A minibinder for a Pseudoalteromonas AraC effector-binding domain-containing protein

The target was an AraC effector-binding domain-containing protein from Pseudoalteromonas.

Target sequence: MDQQVTKINIDNPTILFGLKVRTCNMNEMSGEGAKIAGLWQQFYTDIAPKLTPSSQVYGVYTHYESDVTGEFDVYACTDLQVTSSEIEQTTLATGNYLRFSGKGAMPQTVIDVWGQVWQYFSNEQCPHIRAYKTDYEFYKNSDEVEVFISVE

Starting binder sequence: MSKEEVERRLAEARNAKKQFQDRVEELMRMYKPGDKAIEHELEMIMEIINAFDAAIAMFEQMLKQFQ

Co-folded model of the target and the binder:
């Protein structure tokens, strides 16, 4: 029954390089306004071929206007320093997170981990509140992913 | 991973994504502002769809690299 949920404080910023869009869930639910699919398509076209076996991929949700109902930034990014006119440097925010992890084939594993996140925060006894500061997916290797949820 | 396996996984991801998108459309037909139960389900589904988008993009790029 125990979930692998770890409270962690991150006090060293991680510098990442990648591509950004600003969007909201209403836009993403529309066909014409959706931006996240194109973000990842561009990432895998332009950045992924440059990655090395030790490079790791992150999906970062940050700069929330409010909770999930407002605008936010999404980064598709890597810890490999890459430079070009389109590449933005960003920093994973420090602070308190809950870490959820999973192992198995993608994308089912990251989907299951997000399910664990929602189950955890839906519990009446949950001692944590999502802060909506920075949340991210860390693709540790081909069959492991961690999801970090910022908390108050 | 073989080309055939990548093709299979890509098709599965696209189909699963479509099913979640259909559920979003269903929820939006019922949704009224302030319905927290629907808002929470939509947030979960959108994070799932975003994960599918990342995986689909990866598999599409892998297919371009086969002869």
């Amino acid at each position: 029954m125990d979930q692998q949920v770890t409270k962690i404080n991150i006090d060293n910023p991680t510098i990442l390089f990648g591509l950004k869009v600003r969007t909201c869930n209403m836009n993403e639910m529309s066909g014409e306004g959706a931006k996240i699919a194109g973000l990842w398509q561009q990432f895998y076209t332009d950045i992924a071929p440059k990655l090395t076996p030790s490079s790791q991929v992150y999906g970062v949700y940050t700069h929330y206007e409010s909770d999930v109902t407002g605008e936010f930034d999404v980064y598709a990014c890597t810890d490999l320093q890459v430079t070009s006119s389109e590449i933005e440097q960003t920093t994973l925010a420090t602070g308190n997170y809950l870490r959820f992890s999973g192992k198995g084939a993608m994308p089912q594993t990251v989907i299951d981990v997000w399910g664990q996140v929602w189950q955890y925060f839906s519990n009446e006894q949950c001692p944590h509140i999502r802060a909506y500061k920075t949340d991210y997916e860390f693709y540790k290797n081909s069959d492991e992913v961690e999801v970090f949820i910022s908390v108050e | 991973m073989s080309k055939e396996e990548v093709e299979r996984r890509l098709a599965e991801a696209r189909n699963a994504k479509k099913q979640f998108q259909d559920r979003v459309e269903e929820l939006m037909r019922m949704y009224k502002p302030g319905d927290k139960a629907i808002e929470h389900e939509l947030e979960m589904i959108m994070e799932i769809i975003n994960a599918f988008d990342a995986a689909i993009a990866m598999f599409e790029q892998m297919l371009k690299q086969f002869q």

All structures and binding changes described here came from computational modelling of the interface, and none was measured.

The first design made the substitution Q61->Y in the starting binder, which served as the initial reference. Q61, on the binder's second helix, lay against target Y44. Per the model, binding moved neither up nor down, and the reference was retained. The tyrosine reached target A48 and P49 as well as Y44, but this wider nonpolar contact apparently brought little by itself.

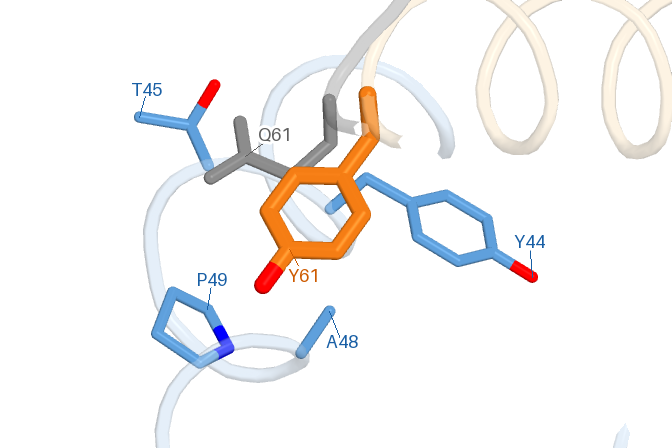
Binder Q61->Y, with the old side chain in gray, the new one in orange, and target Y44, T45, A48 and P49 in blue. Here and below, any dashes link polar atoms that lie close in one sampled model; the discussion ignores those that don't recur across predictions.

E43->Y replaced a second-helix glutamate that touched target V68, formed a salt bridge with R130 and hydrogen-bonded to Y132. The substitution seemed to leave predicted affinity far lower, and it was set aside. The model could not place this binder reliably. Plausibly, the rest of this interface could not make up for the loss of the glutamate's polar bonds.

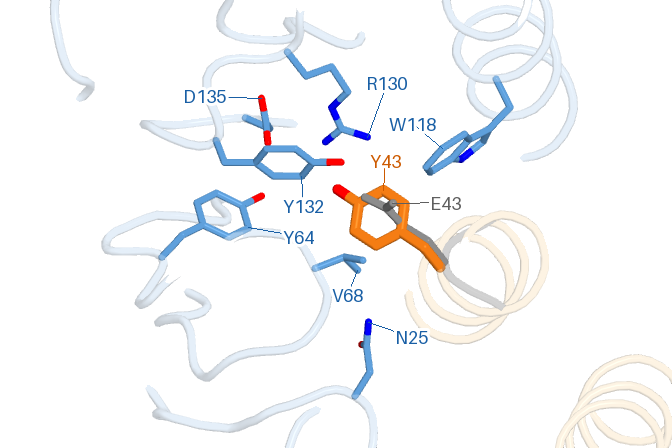
Binder E43->Y laid onto the reference pose, near target V68, W118, R130 and Y132.

M46->A shortened a second-helix methionine that rested on target N25, E28 and M29. Following this substitution, the target was predicted to be bound far worse than by the reference. Alanine no longer reached E28, while binder M28 lost target M29 and binder I48 lost target I111. In this background, removing the side chain appeared to loosen packing well beyond its own site.

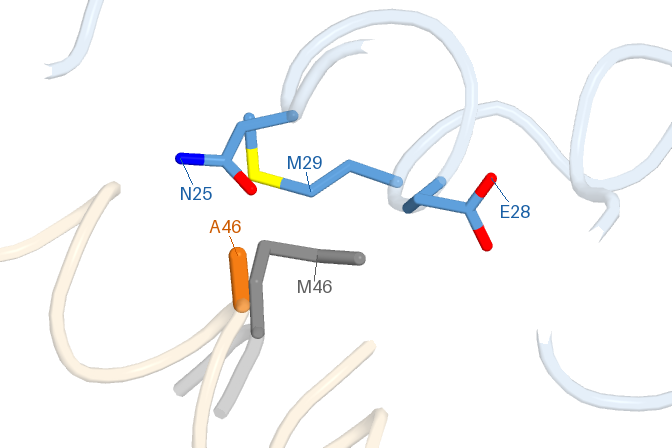
Binder M46->A beside target N25, E28 and M29.

The next design combined E43->Y and Q61->Y, replacing the glutamate paired with target R130 and the glutamine on target Y44. The model suggested that the pair enhanced recognition of the target, and this design became the reference. Binder Y43 lay among target N25, M29, V68, T69 and W118, and binder Y61 covered target Y44, A48 and P49. Binder N50 gained a hydrogen bond to target N25, while binder M28 drew away from target M26 and M29. Neither tyrosine had helped alone, so the gain belonged to the combination. Perhaps the two rings, five turns apart, together steadied a slightly different seating of the helix.

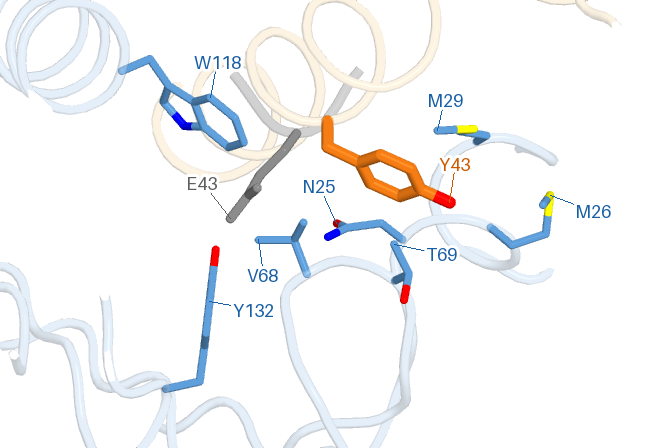
Binder E43->Y in the double substitution, among target N25, M29, V68, T69 and W118.

M46->A was then made alongside the two tyrosines, where the methionine still touched target N25, E28 and M29. Placed in this reference, it left predicted binding about where it was and was not adopted. Alanine again lost E28, but no contacts disappeared elsewhere. The tyrosines may have made the interface less dependent on the methionine.

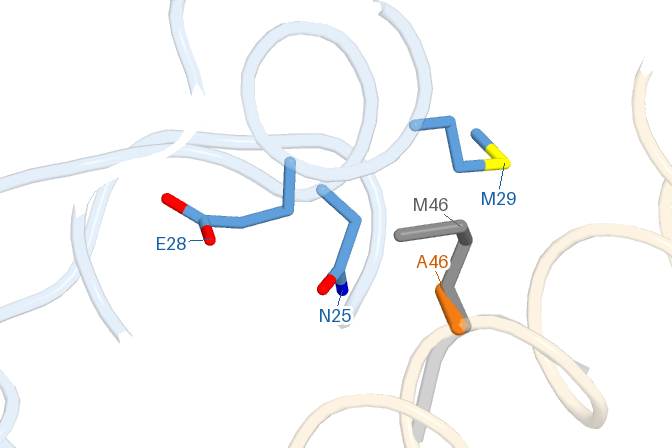
Binder M46->A in the tyrosine-bearing design, with target N25, E28 and M29.

E47->H altered a second-helix glutamate that lay against target V68, W114 and W118, hydrogen-bonded to W118 and formed a salt bridge with R130. Introducing histidine lowered predicted binding, so the glutamate stayed. The ring touched target Y61 and W114 but made neither polar bond, and the hydrogen bonds from binder H40 to target S122 and binder N50 to target N25 also disappeared. A largely neutral histidine was probably a poor replacement for a carboxylate facing arginine.

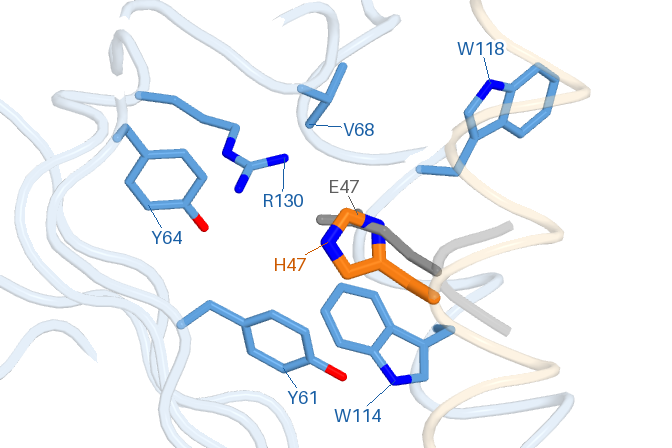
Binder E47->H among target Y61, V68, W114, W118 and R130.

Y61->D exchanged the binder tyrosine covering target Y44, A48 and P49 for aspartate. Per the model, binding moved sharply downward relative to the reference. No dependable structure emerged from which to read new contacts. A short, charged side chain would be costly to strip of water on this largely nonpolar patch. The result also echoed the earlier design that carried binder Y43 without its partner tyrosine.

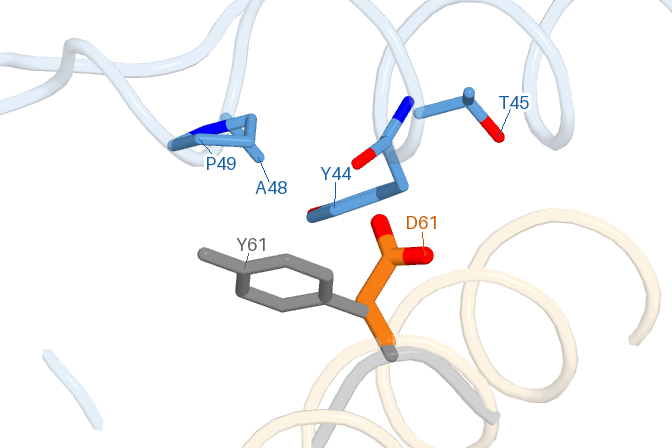
Binder Y61->D superimposed on the reference pose, near target Y44, T45, A48 and P49.

L42->M and D53->R were made together on the second helix. The leucine touched target M29, while the aspartate lay on target I36 and A37, hydrogen-bonded to the A37 backbone and sat near the like charge of E28. The pair seemed to leave computed affinity where it was, and neither was kept. Methionine still touched M29, and arginine formed a salt bridge with E28, bonding to its backbone in place of that of A37. The improved charge pairing may have been offset by the cost of desolvating and ordering arginine, although the two substitutions were not separated.

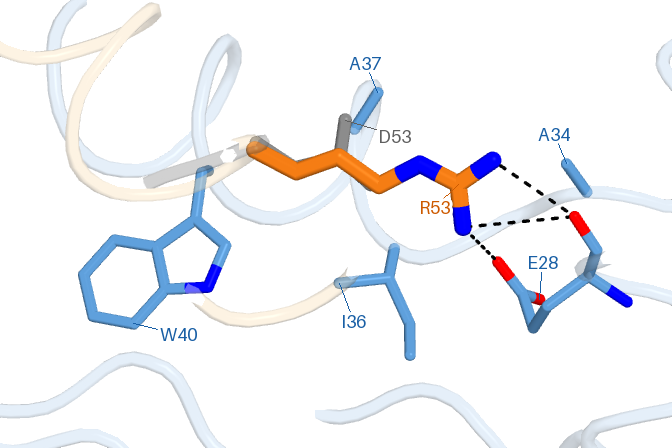
Binder D53->R beside target E28, I36 and A37.

A55->I enlarged a second-helix alanine that touched target P107. Following this substitution, the target was predicted to be bound better, and the design became the reference. Isoleucine lay against target M106 and Y139 instead of P107. The branched side chain probably buried nonpolar surface that alanine could not reach, outweighing the loss of the hydrogen bond between binder H40 and target S122.

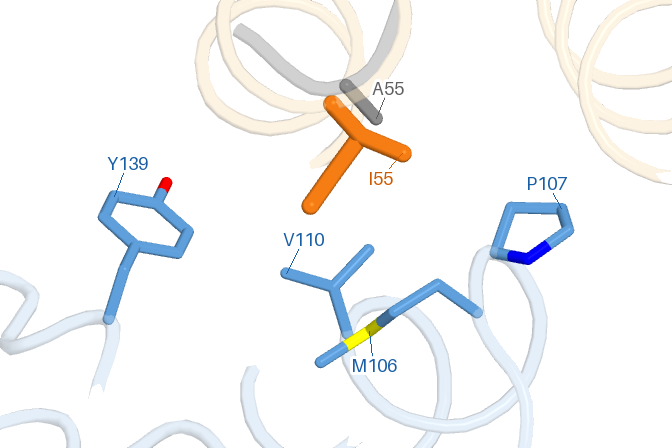
Binder A55->I among target M106, P107, V110 and Y139.

D53->Y replaced the binder aspartate that sat on target I36 and A37, close to E28. The model suggested that this did not appreciably affect recognition, and the reference stood. Tyrosine removed the like-charge pairing and reached target W40, but gave up the hydrogen bond to the A37 backbone. These effects may have roughly cancelled.

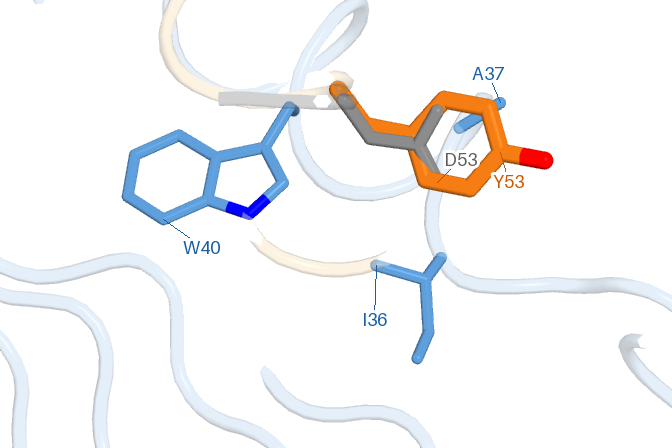
Binder D53->Y beside target I36, A37 and W40.

M28->K changed a methionine on the binder's first helix that only grazed target M26 and M29. Placed in the reference, it left modelled binding essentially unchanged and was not carried forward. Lysine lay against target M29, while binder Y43 lost its contact with that residue. Trading one contact for another at the edge of the site presumably mattered little.

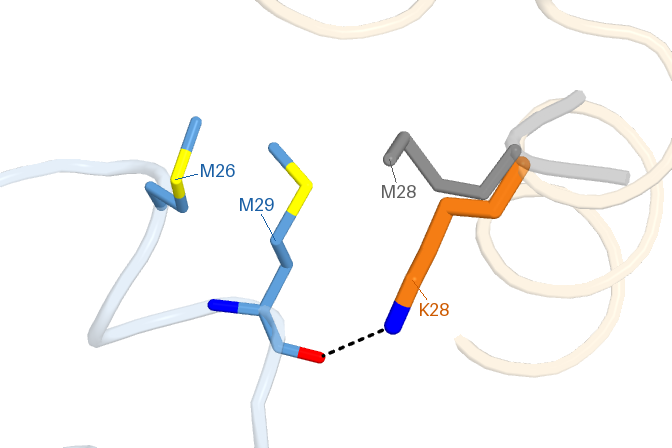
Binder M28->K beside target M26 and M29.

M46->A was next made in the reference containing I55, again removing the methionine that spanned target N25, E28 and M29. Introducing alanine left predicted binding intact, and the reference did not change. The smaller residue still touched N25 and M29. As in the other design with both tyrosines, the methionine appeared dispensable, which illustrated how much the cost of a substitution could depend on its background.

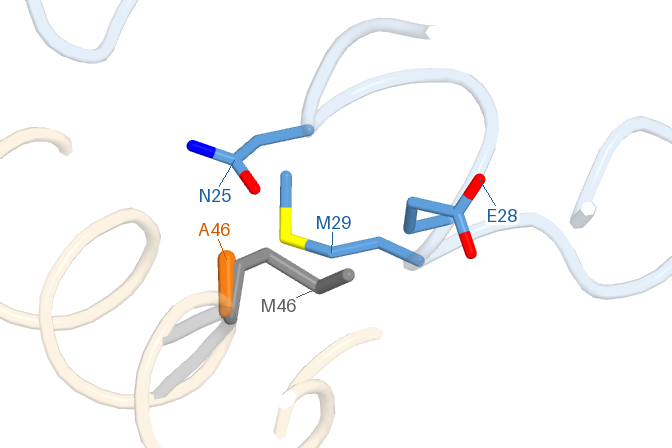
Binder M46->A in the I55 background, with target N25, E28 and M29.

A51->I added bulk at a second-helix alanine that sat just at the limit of contact with target Y61, V110, W114, E137 and Y139. Per the model, binding moved downward relative to the reference. Isoleucine pressed against V110, W114, E137 and Y139, and binder I55 gained contact with target V110. Despite the added contacts, the larger group may have crowded the site or shielded the E137 carboxylate from water.

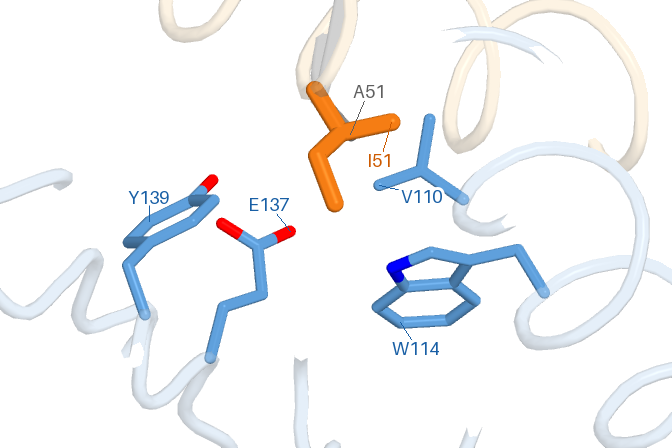
Binder A51->I among target V110, W114, E137 and Y139.

M46->L and N50->Q were combined on adjacent turns of the second helix. The methionine touched target N25, E28 and M29, and the asparagine hydrogen-bonded to N25 and touched I36. Together the substitutions seemed to leave predicted affinity lower, and both were dropped. Leucine did not reach E28, glutamine gained target Y61 but lost the bond to N25, and binder Y43 parted from target M29. Since alanine had been tolerated at position 46 in this reference, the lost hydrogen bond was a plausible cause, but neither substitution was tested alone.

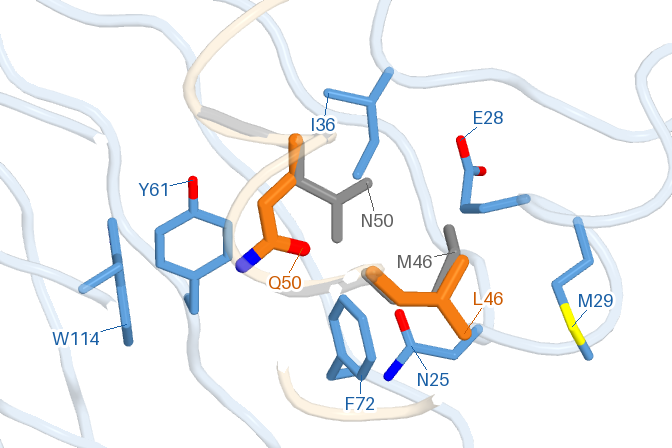
Binder M46->L and N50->Q near target N25, E28, M29, I36 and Y61.

A51->N put a polar amide in place of the binder alanine loosely surrounded by target Y61, V110, W114, E137 and Y139. Following this substitution, the target was expected to be bound worse than by the reference. Asparagine touched V110 and hydrogen-bonded to W114, E137 and Y139, yet those bonds apparently did not repay the cost of burying it. With both a nonpolar and a polar replacement disfavored, limited room was the simplest explanation.

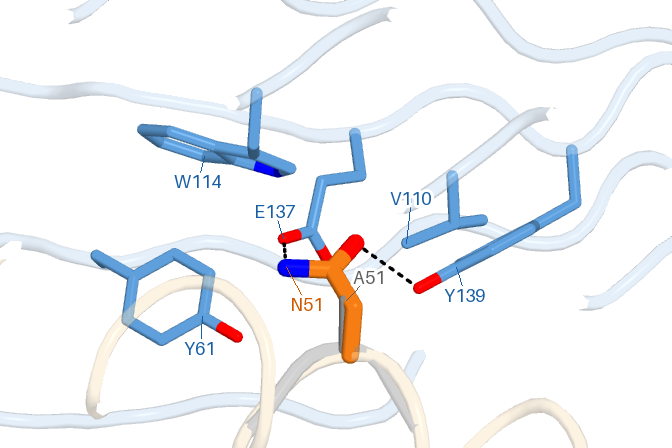
Binder A51->N among target Y61, V110, W114, E137 and Y139.

F52->L reduced a second-helix phenylalanine that lay across target P107, V110 and I111. The model suggested that leucine enhanced recognition of the target, and this design became the reference. Leucine kept only I111, while binder I55 now reached target P107. The smaller side chain may have let the helix settle more comfortably against this nonpolar surface.

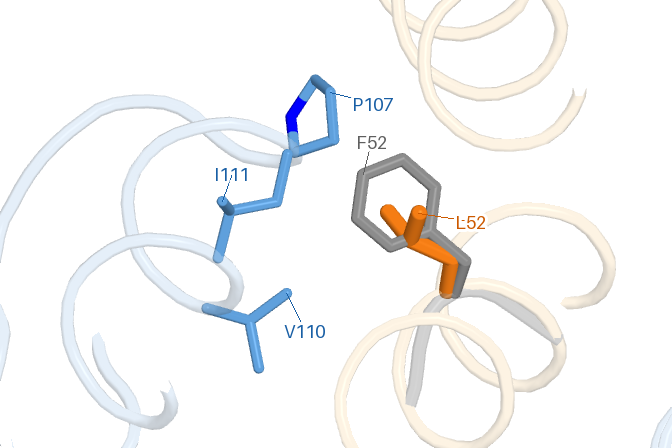
Binder F52->L beside target P107, V110 and I111.

R9->V removed a first-helix arginine that touched target A105 and formed a salt bridge with D143. Placed in the reference, it left predicted binding where it was and was not retained. Valine touched target M106 and binder M58 gained target Y139, while binder I55 lost target P107 and binder D53 lost its bond to the target A37 backbone. The salt bridge was perhaps too exposed to contribute much, or the new packing made up for it.

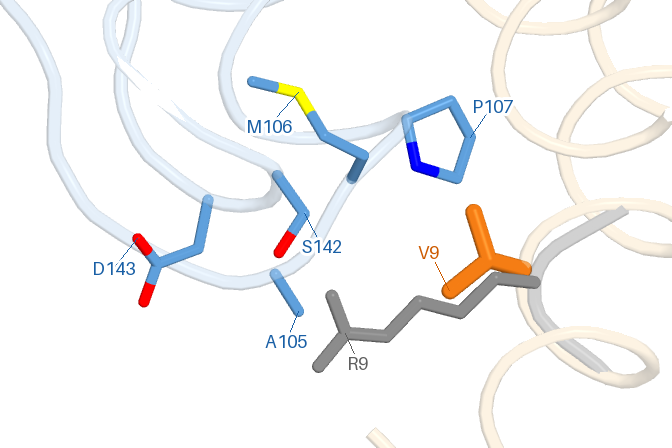
Binder R9->V near target A105, M106, P107 and D143.

The best design overall carried E43->Y, F52->L, A55->I and Q61->Y. It was predicted to bind far better than the starting binder, and its interface was modelled with confidence.

Final binder sequence: MSKEEVERRLAEARNAKKQFQDRVEELMRMYKPGDKAIEHELYMIMEIINALDAIIAMFEYMLKQFQ

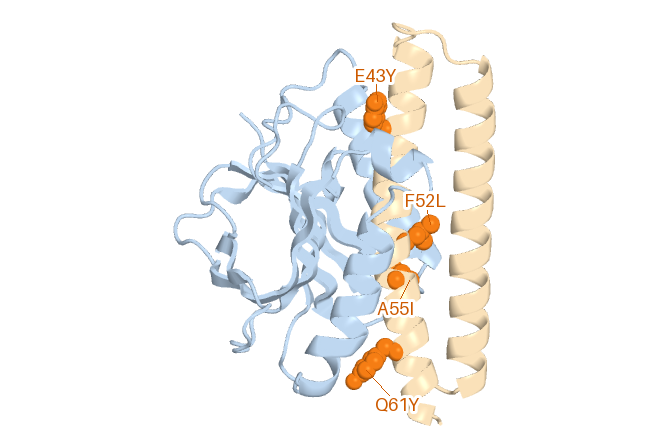
The whole final complex, with the target in pale blue, the binder in pale orange and the side chains that differ from the start as orange spheres.

The predictions favored an interface carried mainly by the binder's second helix, with tyrosines together at positions 43 and 61, the former near target V68 and W118 and the latter on target Y44, A48 and P49. Between them, they favored glutamate at 47 facing target R130, a small alanine at 51, leucine at 52 on target I111, and isoleucine at 55 against target M106, P107 and Y139. Asparagine at 50, bonded to target N25, also appeared worth keeping, on less direct evidence.

Binder positions 9, 28, 42 and 53 tolerated the replacements tried, and position 46 accepted alanine once both tyrosines were present. The predictions argued against tyrosine at 43 without its partner, aspartate at 61, loss of the carboxylate at 47 and added bulk at 51, even when that bulk brought new contacts or hydrogen bonds.